Biochemist: The target is a cysteine-rich CPCC domain-containing protein from Bacillaceae, and the binder is a nanobody.

Target sequence: MLKDVCDCEFTNSFKLEADFVADPIWCNICGWNLDIDDFPLTDNLKDELYQWTKQYKKIPINEHNEIGQNLTGKVQEELGTEYRIILIPDK

Starting nanobody: QVQLQESGGGLVQAGGSLRLSCTTSGRTSAIGLMSWFRQAPGEEREFVGAINLLDGSLYYADSVKGRFTISRDNAKNTFYLQMNSLKTEDTAVYYCAALVRSPRHPKNYRRYWGQGTQVTVSS

This is the structural model for those sequences.
């Protein structure tokens, strides 16, 4: 169970959303951005997430969203079925 | 935490100019990014541009690049959107938004929104 990633008492719902400055994982309950280094993700996946964030608004929206959906699946797999991760696509 | 207030909207003829202001208050030193968005009736909110306050980088949507400029006045805690060569398709409610760093989790942000200011471009 993830500890101290968010001030929410029982958060197990997260969203992946790119931004110019913030880490790409957000709490789906309170809306706060979360520190990706607090998540038990592999270094390779963290690097992919950081690269995905750097591509925000620099590649076509549909391509960025496709990569984001793939990464959402990888995050879901690494965190396990007790957690729900959704993509918030760029529009 | 952070309050945002847009001003400077109004009616302008196509080809004209307007300058929008976004005045910030509260924990303004914790702002990491200031953004402008717009929303026309019946449409989703659209990104217009942003300034990264950590390194000064500027970003603009393709639809406004070359016509709109973001600037800031740190002494007044105010951000500006200078809109030149306005077109009727620029008609929208314009919002500023801030990503504000968490006091408890220093790498974490939350987005705060202003109330919006109407810009109407007539032909």
């Amino acid at each position: 169970m993830l500890k101290d990633v968010c001030d929410c008492e029982f958060t197990n719902s997260f969203k992946l959303e790119a931004d110019f400055v913030a880490d790409p994982i957000w709490c789906n309950i309170c809306g706060w951005n979360l520190d990706i280094d607090d998540f038990p993700l592999t270094d390779n996946l963290k690097d992919e997430l950081y690269q995905w964030t750097k591509q925000y608004k620099k590649i076509p929206i549909n391509e960025h969203n496709e990569i984001g959906q793939n990464l959402t699946g990888k995050v879901q797999e690494e965190l396990g079925t007790e957690y729900r991760i959704i993509l918030i696509p760029d529009k | 935490q952070v309050q945002l207030q847009e001003s400077g909207g109004g009616l302008v003829q196509a080809g004209g100019s307007l300058r929008l202001s976004c005045t910030t208050s509260g924990r303004t030193s914790a702002i990491g990014l200031m953004s402008w968005f717009r929303q026309a009736p019946g449409e989703e909110r659209e990104f217009v541009g942003a300034i990264n306050l950590l390194d000064g980088s500027l970003y603009y949507a393709d639809s406004v690049k070359g016509r709109f400029t973001i600037s800031r006045d740190n002494a007044k805690n105010t951000f500006y959107l200078q809109m030149n060569s306005l077109k009727t398709e620029d008609t929208a409610v314009y919002y500023c938004a801030a990503l504000v760093r968490s006091p408890r989790h220093p790498k974490n942000y939350r987005r705060y929104w202003g109330q919006g200011t109407q810009v109407t471009v007539s032909s």

What is the site like?

Structural biologist: Mostly loops, mixing acidic target residues such as E17, D19 and D35 with hydrophobic ones such as F20, V21 and W32. Every structure and outcome here is a model's prediction, not a measurement. Numbering is sequential along each chain and follows no antibody scheme.

Biochemist: The first round is L33H/A50M/R110K, one mutation in each CDR. The starting nanobody has no reliable pose to read contacts from. True or false: predicted binding weakens.

Structural biologist: False, it strengthens, and this becomes the running best. A pose emerges in which H33 hydrogen-bonds to target D19 and lies against D19 and V21, while M50 meets target F20. K110 rests on target W32 and hydrogen-bonds to the backbone of C30. No single mutation can take the credit.

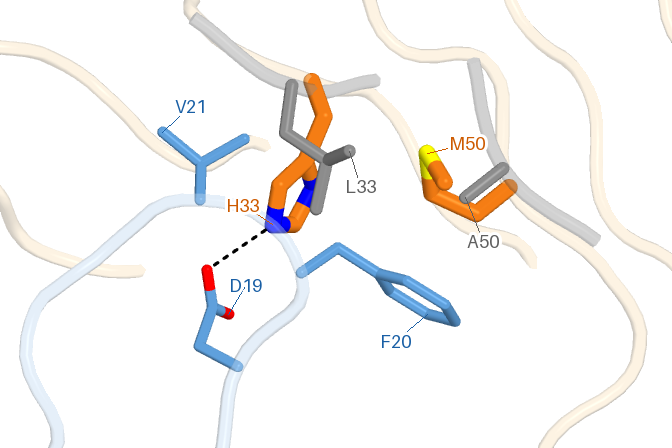
L33H and A50M near target D19, F20 and V21, with old side chains gray, new ones orange and target residues blue. Each close-up shows one of several predicted models, with close polar atoms joined by dashes; the description keeps to bonds found in a majority of the models.

Biochemist: M50 covers target F20, while Y109 in CDR3 touches target V21 and A22 and pairs backbones with N33. Does M50T/Y109L give the target a stronger partner?

Structural biologist: No, a far weaker one is predicted, with no dependable pose. Both side chains shrink, which may leave that hydrophobic patch poorly covered.

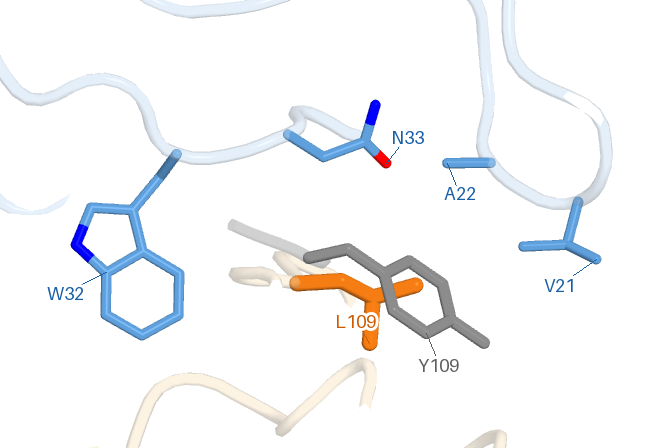
Y109L near target V21, A22, W32 and N33.

Biochemist: Y59 in CDR2 lies against target F20 and K57 and hydrogen-bonds to the K57 backbone. With Y59A, does the binder hold on any differently?

Structural biologist: Yes, it is predicted to lose hold. Alanine still touches F20 but loses both contacts with K57, suggesting that tyrosine's reach matters.

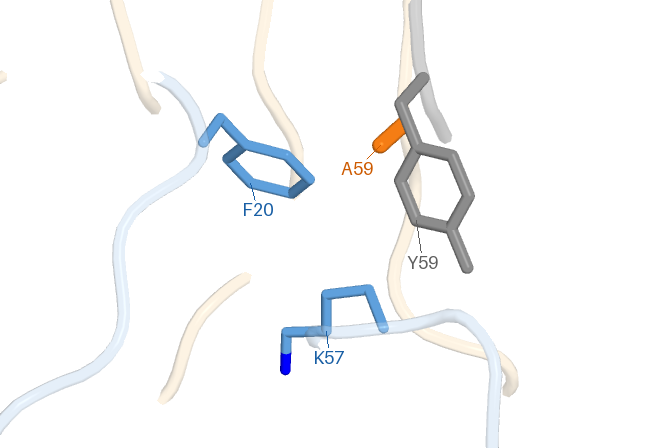
Y59A near target F20 and K57.

Biochemist: Y59N/N108L/Y109R replaces both those tyrosines and N108, which touches target N33 and hydrogen-bonds to its backbone. Is it a weaker or stronger partner?

Structural biologist: Far weaker, the model suggests, and it cannot be placed reliably. Losing two rings around target F20, V21 and A22 is a plausible cause, though the three effects cannot be separated.

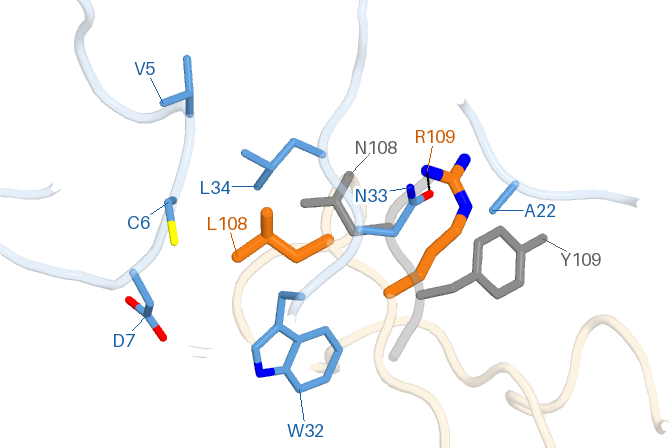
Y109R and N108L near target residues including A22, W32 and N33.

Biochemist: In CDR3, K107 touches target D35, and N108 has that bond to target N33. Tell me whether K107R/N108Q affects binding.

Structural biologist: It seems to: predicted binding improves, giving a new running best. R107 forms a salt bridge with D35, while Q108 touches N33 without the hydrogen bond. Target K91 trades its bridge to framework E44 for contact with binder E46 and a backbone bond with F47. Arginine's broad charged tip may suit D35, but the mutations come together.

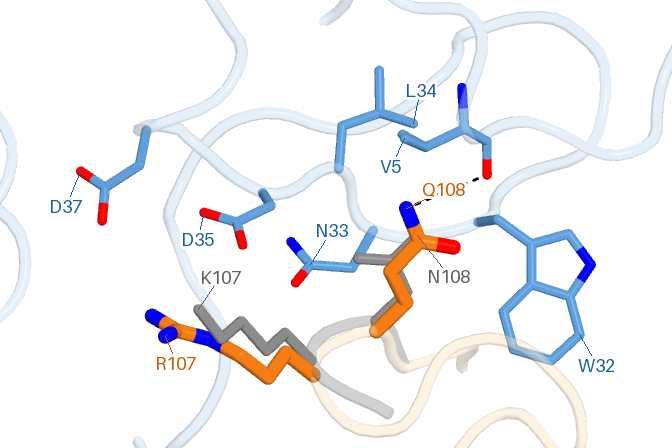
K107R/N108Q near target residues including N33, D35 and D37.

Biochemist: V100 in CDR3 only grazes target W32. True or false: V100Y makes a weaker binder.

Structural biologist: False, it is predicted to be stronger, and V100Y joins the running best. Tyrosine lies against W32, probably because its ring spans a gap that valine cannot. K110 also gains contact with target G31, while H33 loses its packing against target D19.

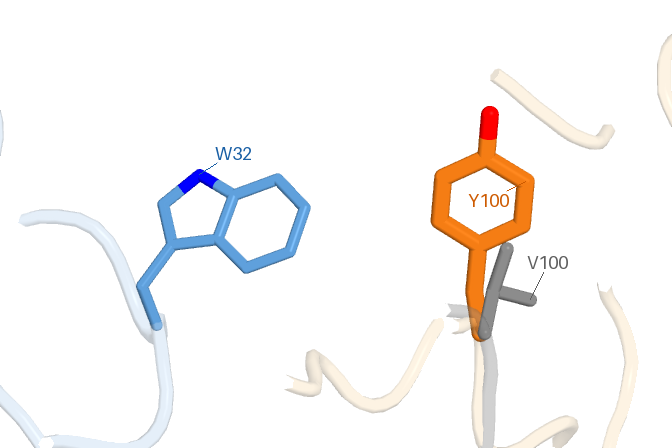
V100Y beside target W32.

Biochemist: Neither S29 in CDR1 nor S57 in CDR2 has a lasting target contact. Does S29F/S57G make a stronger partner than the running best?

Structural biologist: No, a weaker one in the prediction. Neither new residue engages the target, so direct contacts do not explain it. Several contacts shift elsewhere, including Y100 losing its packing against target W32.

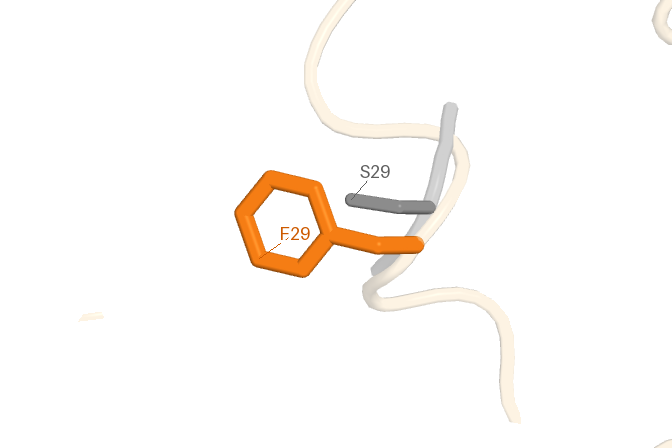
S29F, with no target residue close enough to draw.

Biochemist: R111 in CDR3 forms salt bridges with target E17 and D19, lies against W26 and hydrogen-bonds to the A18 backbone. Y59 still meets target F20 and K57. Does Y59E/R111Y change the hold?

Structural biologist: Yes, the predicted hold is far weaker. Y111 keeps W26 and hydrogen-bonds to D19, but both bridges vanish. E59 keeps F20 and bridges to target K58 in place of touching K57. Removing the positive charge beside two acids probably contributes.

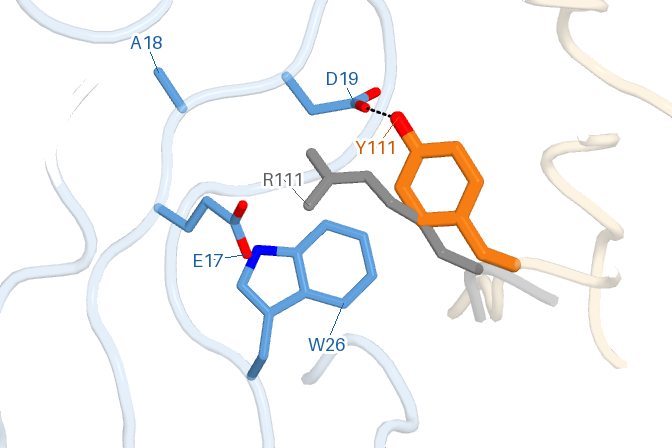
R111Y near target E17, A18, D19 and W26.

Biochemist: H33 bonds to target D19 and touches V21, and M50 sits on target F20. Is H33Y/M50F weaker or stronger?

Structural biologist: Far weaker, by the prediction, with no trustworthy pose. The bulkier rings may crowd this stretch of the target, but either could be responsible.

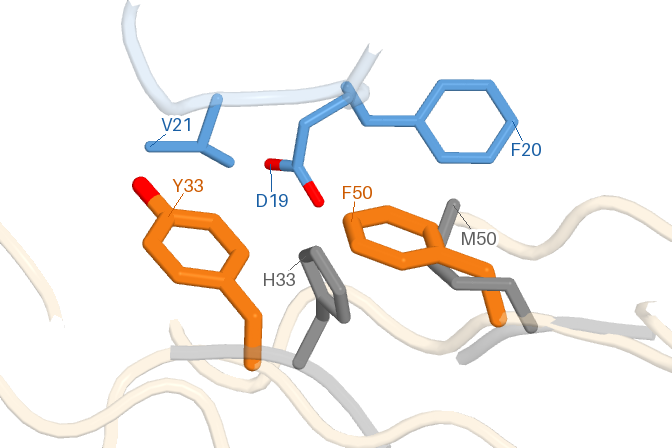
H33Y/M50F near target D19, F20 and V21.

Biochemist: S29F/G56D/S57G changes three CDR residues without steady target contacts. Tell me whether it affects binding.

Structural biologist: It seems to: computed binding weakens greatly. The replacements make no steady contacts either, yet E46 and F47 lose their links to target K91, and L99 loses target D19. An indirect effect on loop shape is possible.

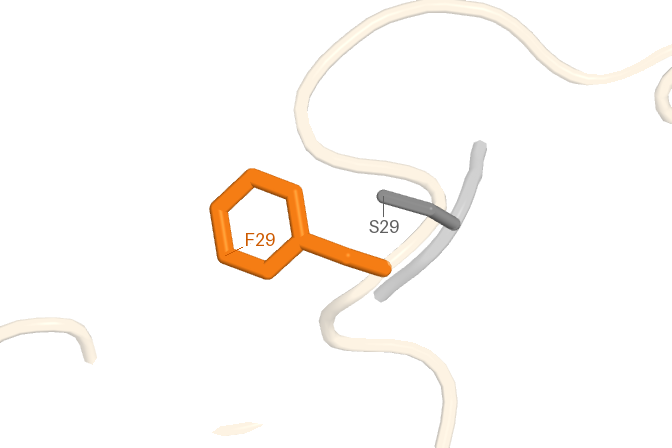
S29F, with no target residue near enough to show.

Biochemist: N52 in CDR2 brushes target V21, R107 bridges to target D35, and Q108 here bonds to the backbone of target N33. True or false: N52M/R107N/Q108H weakens the binder.

Structural biologist: False; predicted binding barely shifts, and the running best stays. M52 settles against V21, while N107 loses the bridge and, like H108, only skims the target. A gain may be offsetting a loss.

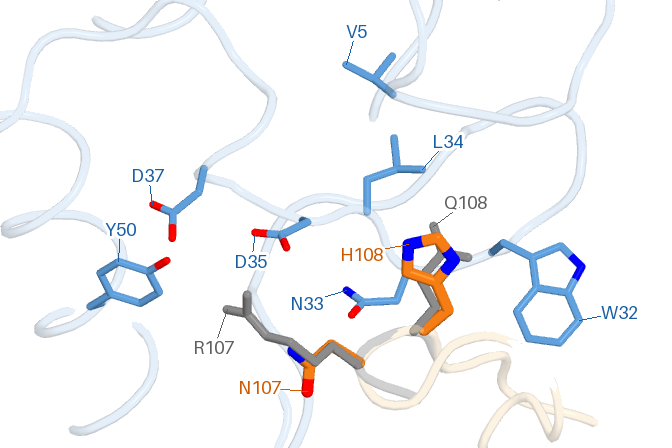
R107N and Q108H near target residues including W32, N33 and D35.

Biochemist: Y59L/R111N alters the tyrosine on target F20 and K57 and the arginine bridging target E17 and D19. Is that a stronger partner?

Structural biologist: No, a much weaker one is expected. L59 still touches F20 and K57 but loses the hydrogen bond, and N111 hardly reaches target D19 and W26. Asparagine probably lacks the length and charge for that spot, though both mutations may contribute.

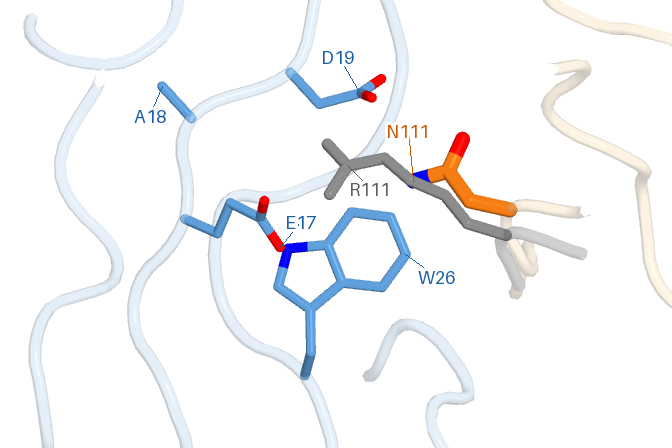
R111N near target E17, A18, D19 and W26.

Biochemist: H33 and R111 both bond to target D19. If we swap in H33A/R111K, does the binder hold on differently?

Structural biologist: Yes, it loses a great deal of its predicted hold, and no reliable pose remains. Disturbing two partners of D19 at once may be too much.

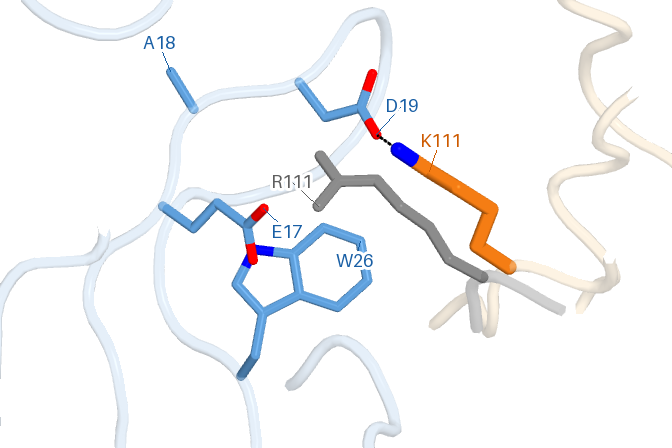
R111K near target E17, A18, D19 and W26.

Biochemist: G32 in CDR1 has no steady target contact, and H105 in CDR3 just brushes target D7. Is G32A/H105N weaker or stronger?

Structural biologist: Stronger, it appears from the model, and it becomes the running best. Neither new residue holds the target, so contacts leave the gain unexplained. Alanine might stiffen CDR1, but that is conjecture.

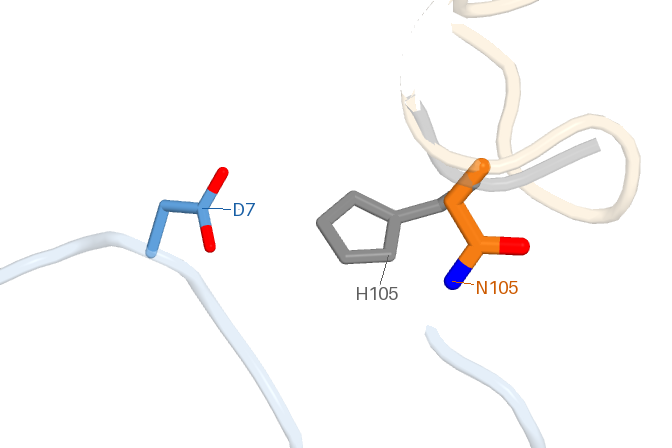
H105N near target D7.

Biochemist: Tell me whether S57G alone, at that CDR2 position without steady contacts, affects binding.

Structural biologist: It doesn't appear to in the prediction, so serine stays. Glycine makes no lasting contact either. This casts suspicion on S29F, and perhaps G56D, in the earlier losses, although the running best has since changed.

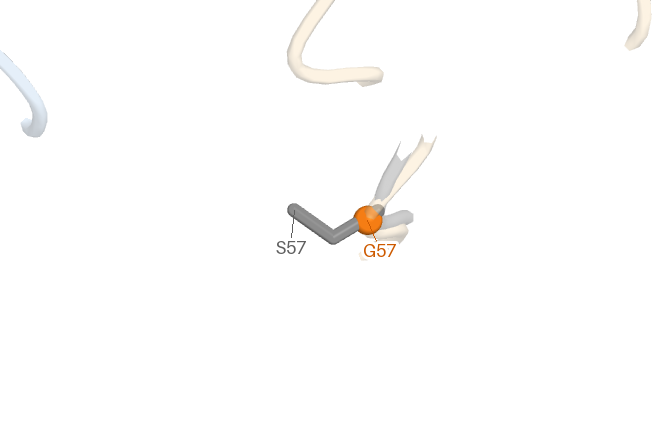
S57G, with no target residue close enough to draw.

Biochemist: K110 bonds to the backbone of target C30 and touches G31 and W32, while R111 bridges target E17 and D19. True or false: K110Y/R111Y makes a weaker binder.

Structural biologist: True, it is predicted to be far weaker. Y110 keeps only W32, and Y111 touches target W26 and hydrogen-bonds to D19 without either bridge. Aromatic packing seems a poor substitute for these charged side chains.

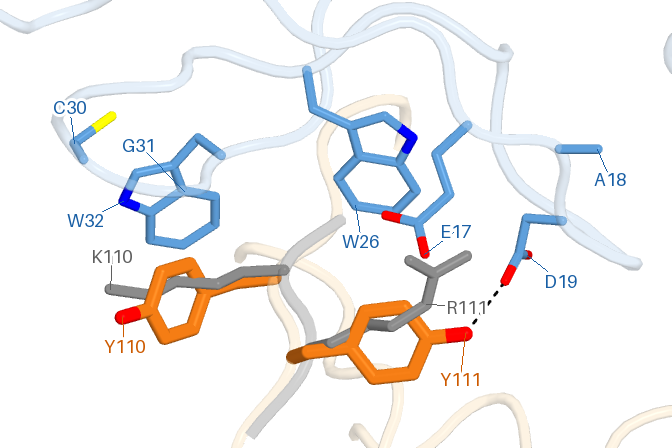
K110Y/R111Y near target residues including E17, D19, C30 and W32.

Biochemist: Q108 now rests on target W32, and R111 keeps its two bridges. Does Q108R/R111K give the target a stronger partner?

Structural biologist: No, an equivalent one is predicted, so it is not kept. R108 grazes target W32, N33 and L34, and K111 retains only the bridge to target E17. Positive charge at 111 may therefore matter more than arginine's full network, unless R108 is compensating.

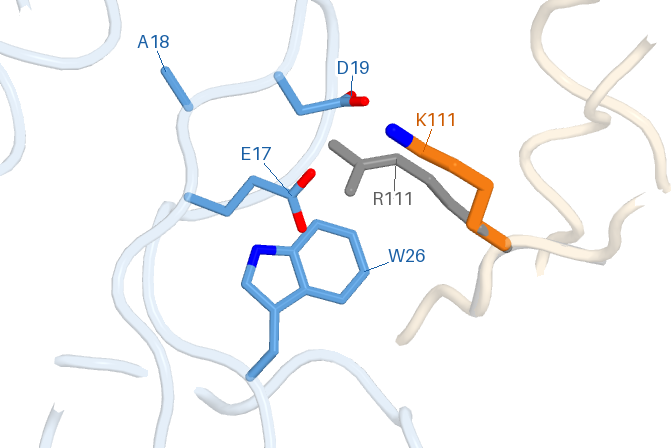
R111K beside target E17, A18, D19 and W26.

Biochemist: K110P/R111K replaces the lysine on target C30, G31 and W32 along with that bridging arginine. Does the hold change?

Structural biologist: Yes, the modelled hold drops sharply, and the pose becomes uncertain. Since R111K is tolerated alongside Q108R, proline is the likelier cause: it removes the long side chain and may distort CDR3.

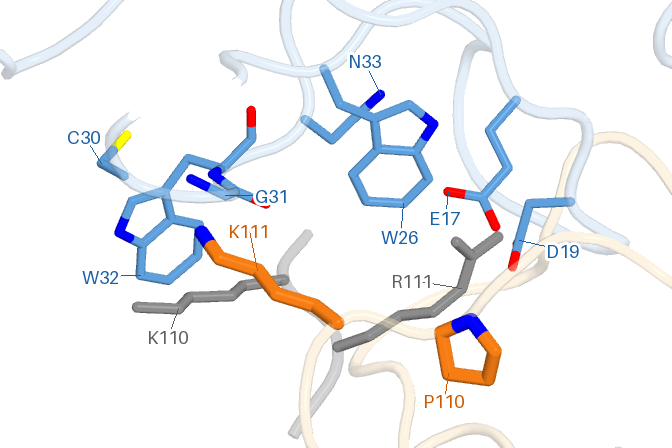
K110P/R111K laid onto the earlier design's pose, near target residues including E17, D19, C30 and W32.

Biochemist: Which design is best overall?

Structural biologist: The one carrying G32A/L33H/A50M/V100Y/H105N/K107R/N108Q/R110K. It is predicted to bind far better than the start, with a confidently modelled interface.

Final nanobody: QVQLQESGGGLVQAGGSLRLSCTTSGRTSAIAHMSWFRQAPGEEREFVGMINLLDGSLYYADSVKGRFTISRDNAKNTFYLQMNSLKTEDTAVYYCAALYRSPRNPRQYKRYWGQGTQVTVSS

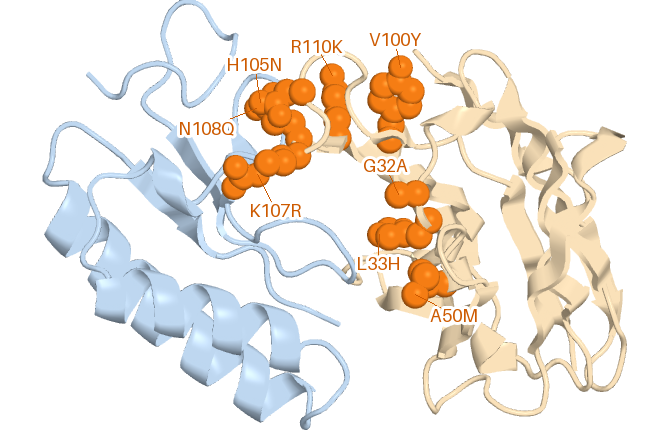
The whole final complex, with the target pale blue, the binder pale orange and side chains that differ from the start as orange spheres.

Biochemist: So what does this target want from a binder?

Structural biologist: The predictions favor positive charges and hydrogen-bond donors facing its acids. Binder position 111 suits a long basic side chain, with arginine reaching both target E17 and D19, and H33 also bonds to D19. R107 bridges target D35 and D37, though one combination replaces it without loss. K110 reaches the backbone of target C30.

They also favor fitted hydrophobic cover: binder F47, M50 and Y59 around target F20, binder L99 and Y109 over target V21 and A22, and binder Y100 on target W32. The tyrosines at 59 and 100 have the clearest support, from single mutations. Framework E43, E46 and F47 hold target K91.

They argue against neutral residues at 111, proline at 110, and shrinking or enlarging 33 and 50 or replacing Y109, although that evidence comes from combined mutations. Positions away from the interface need care too, since both variants carrying S29F are predicted to bind worse.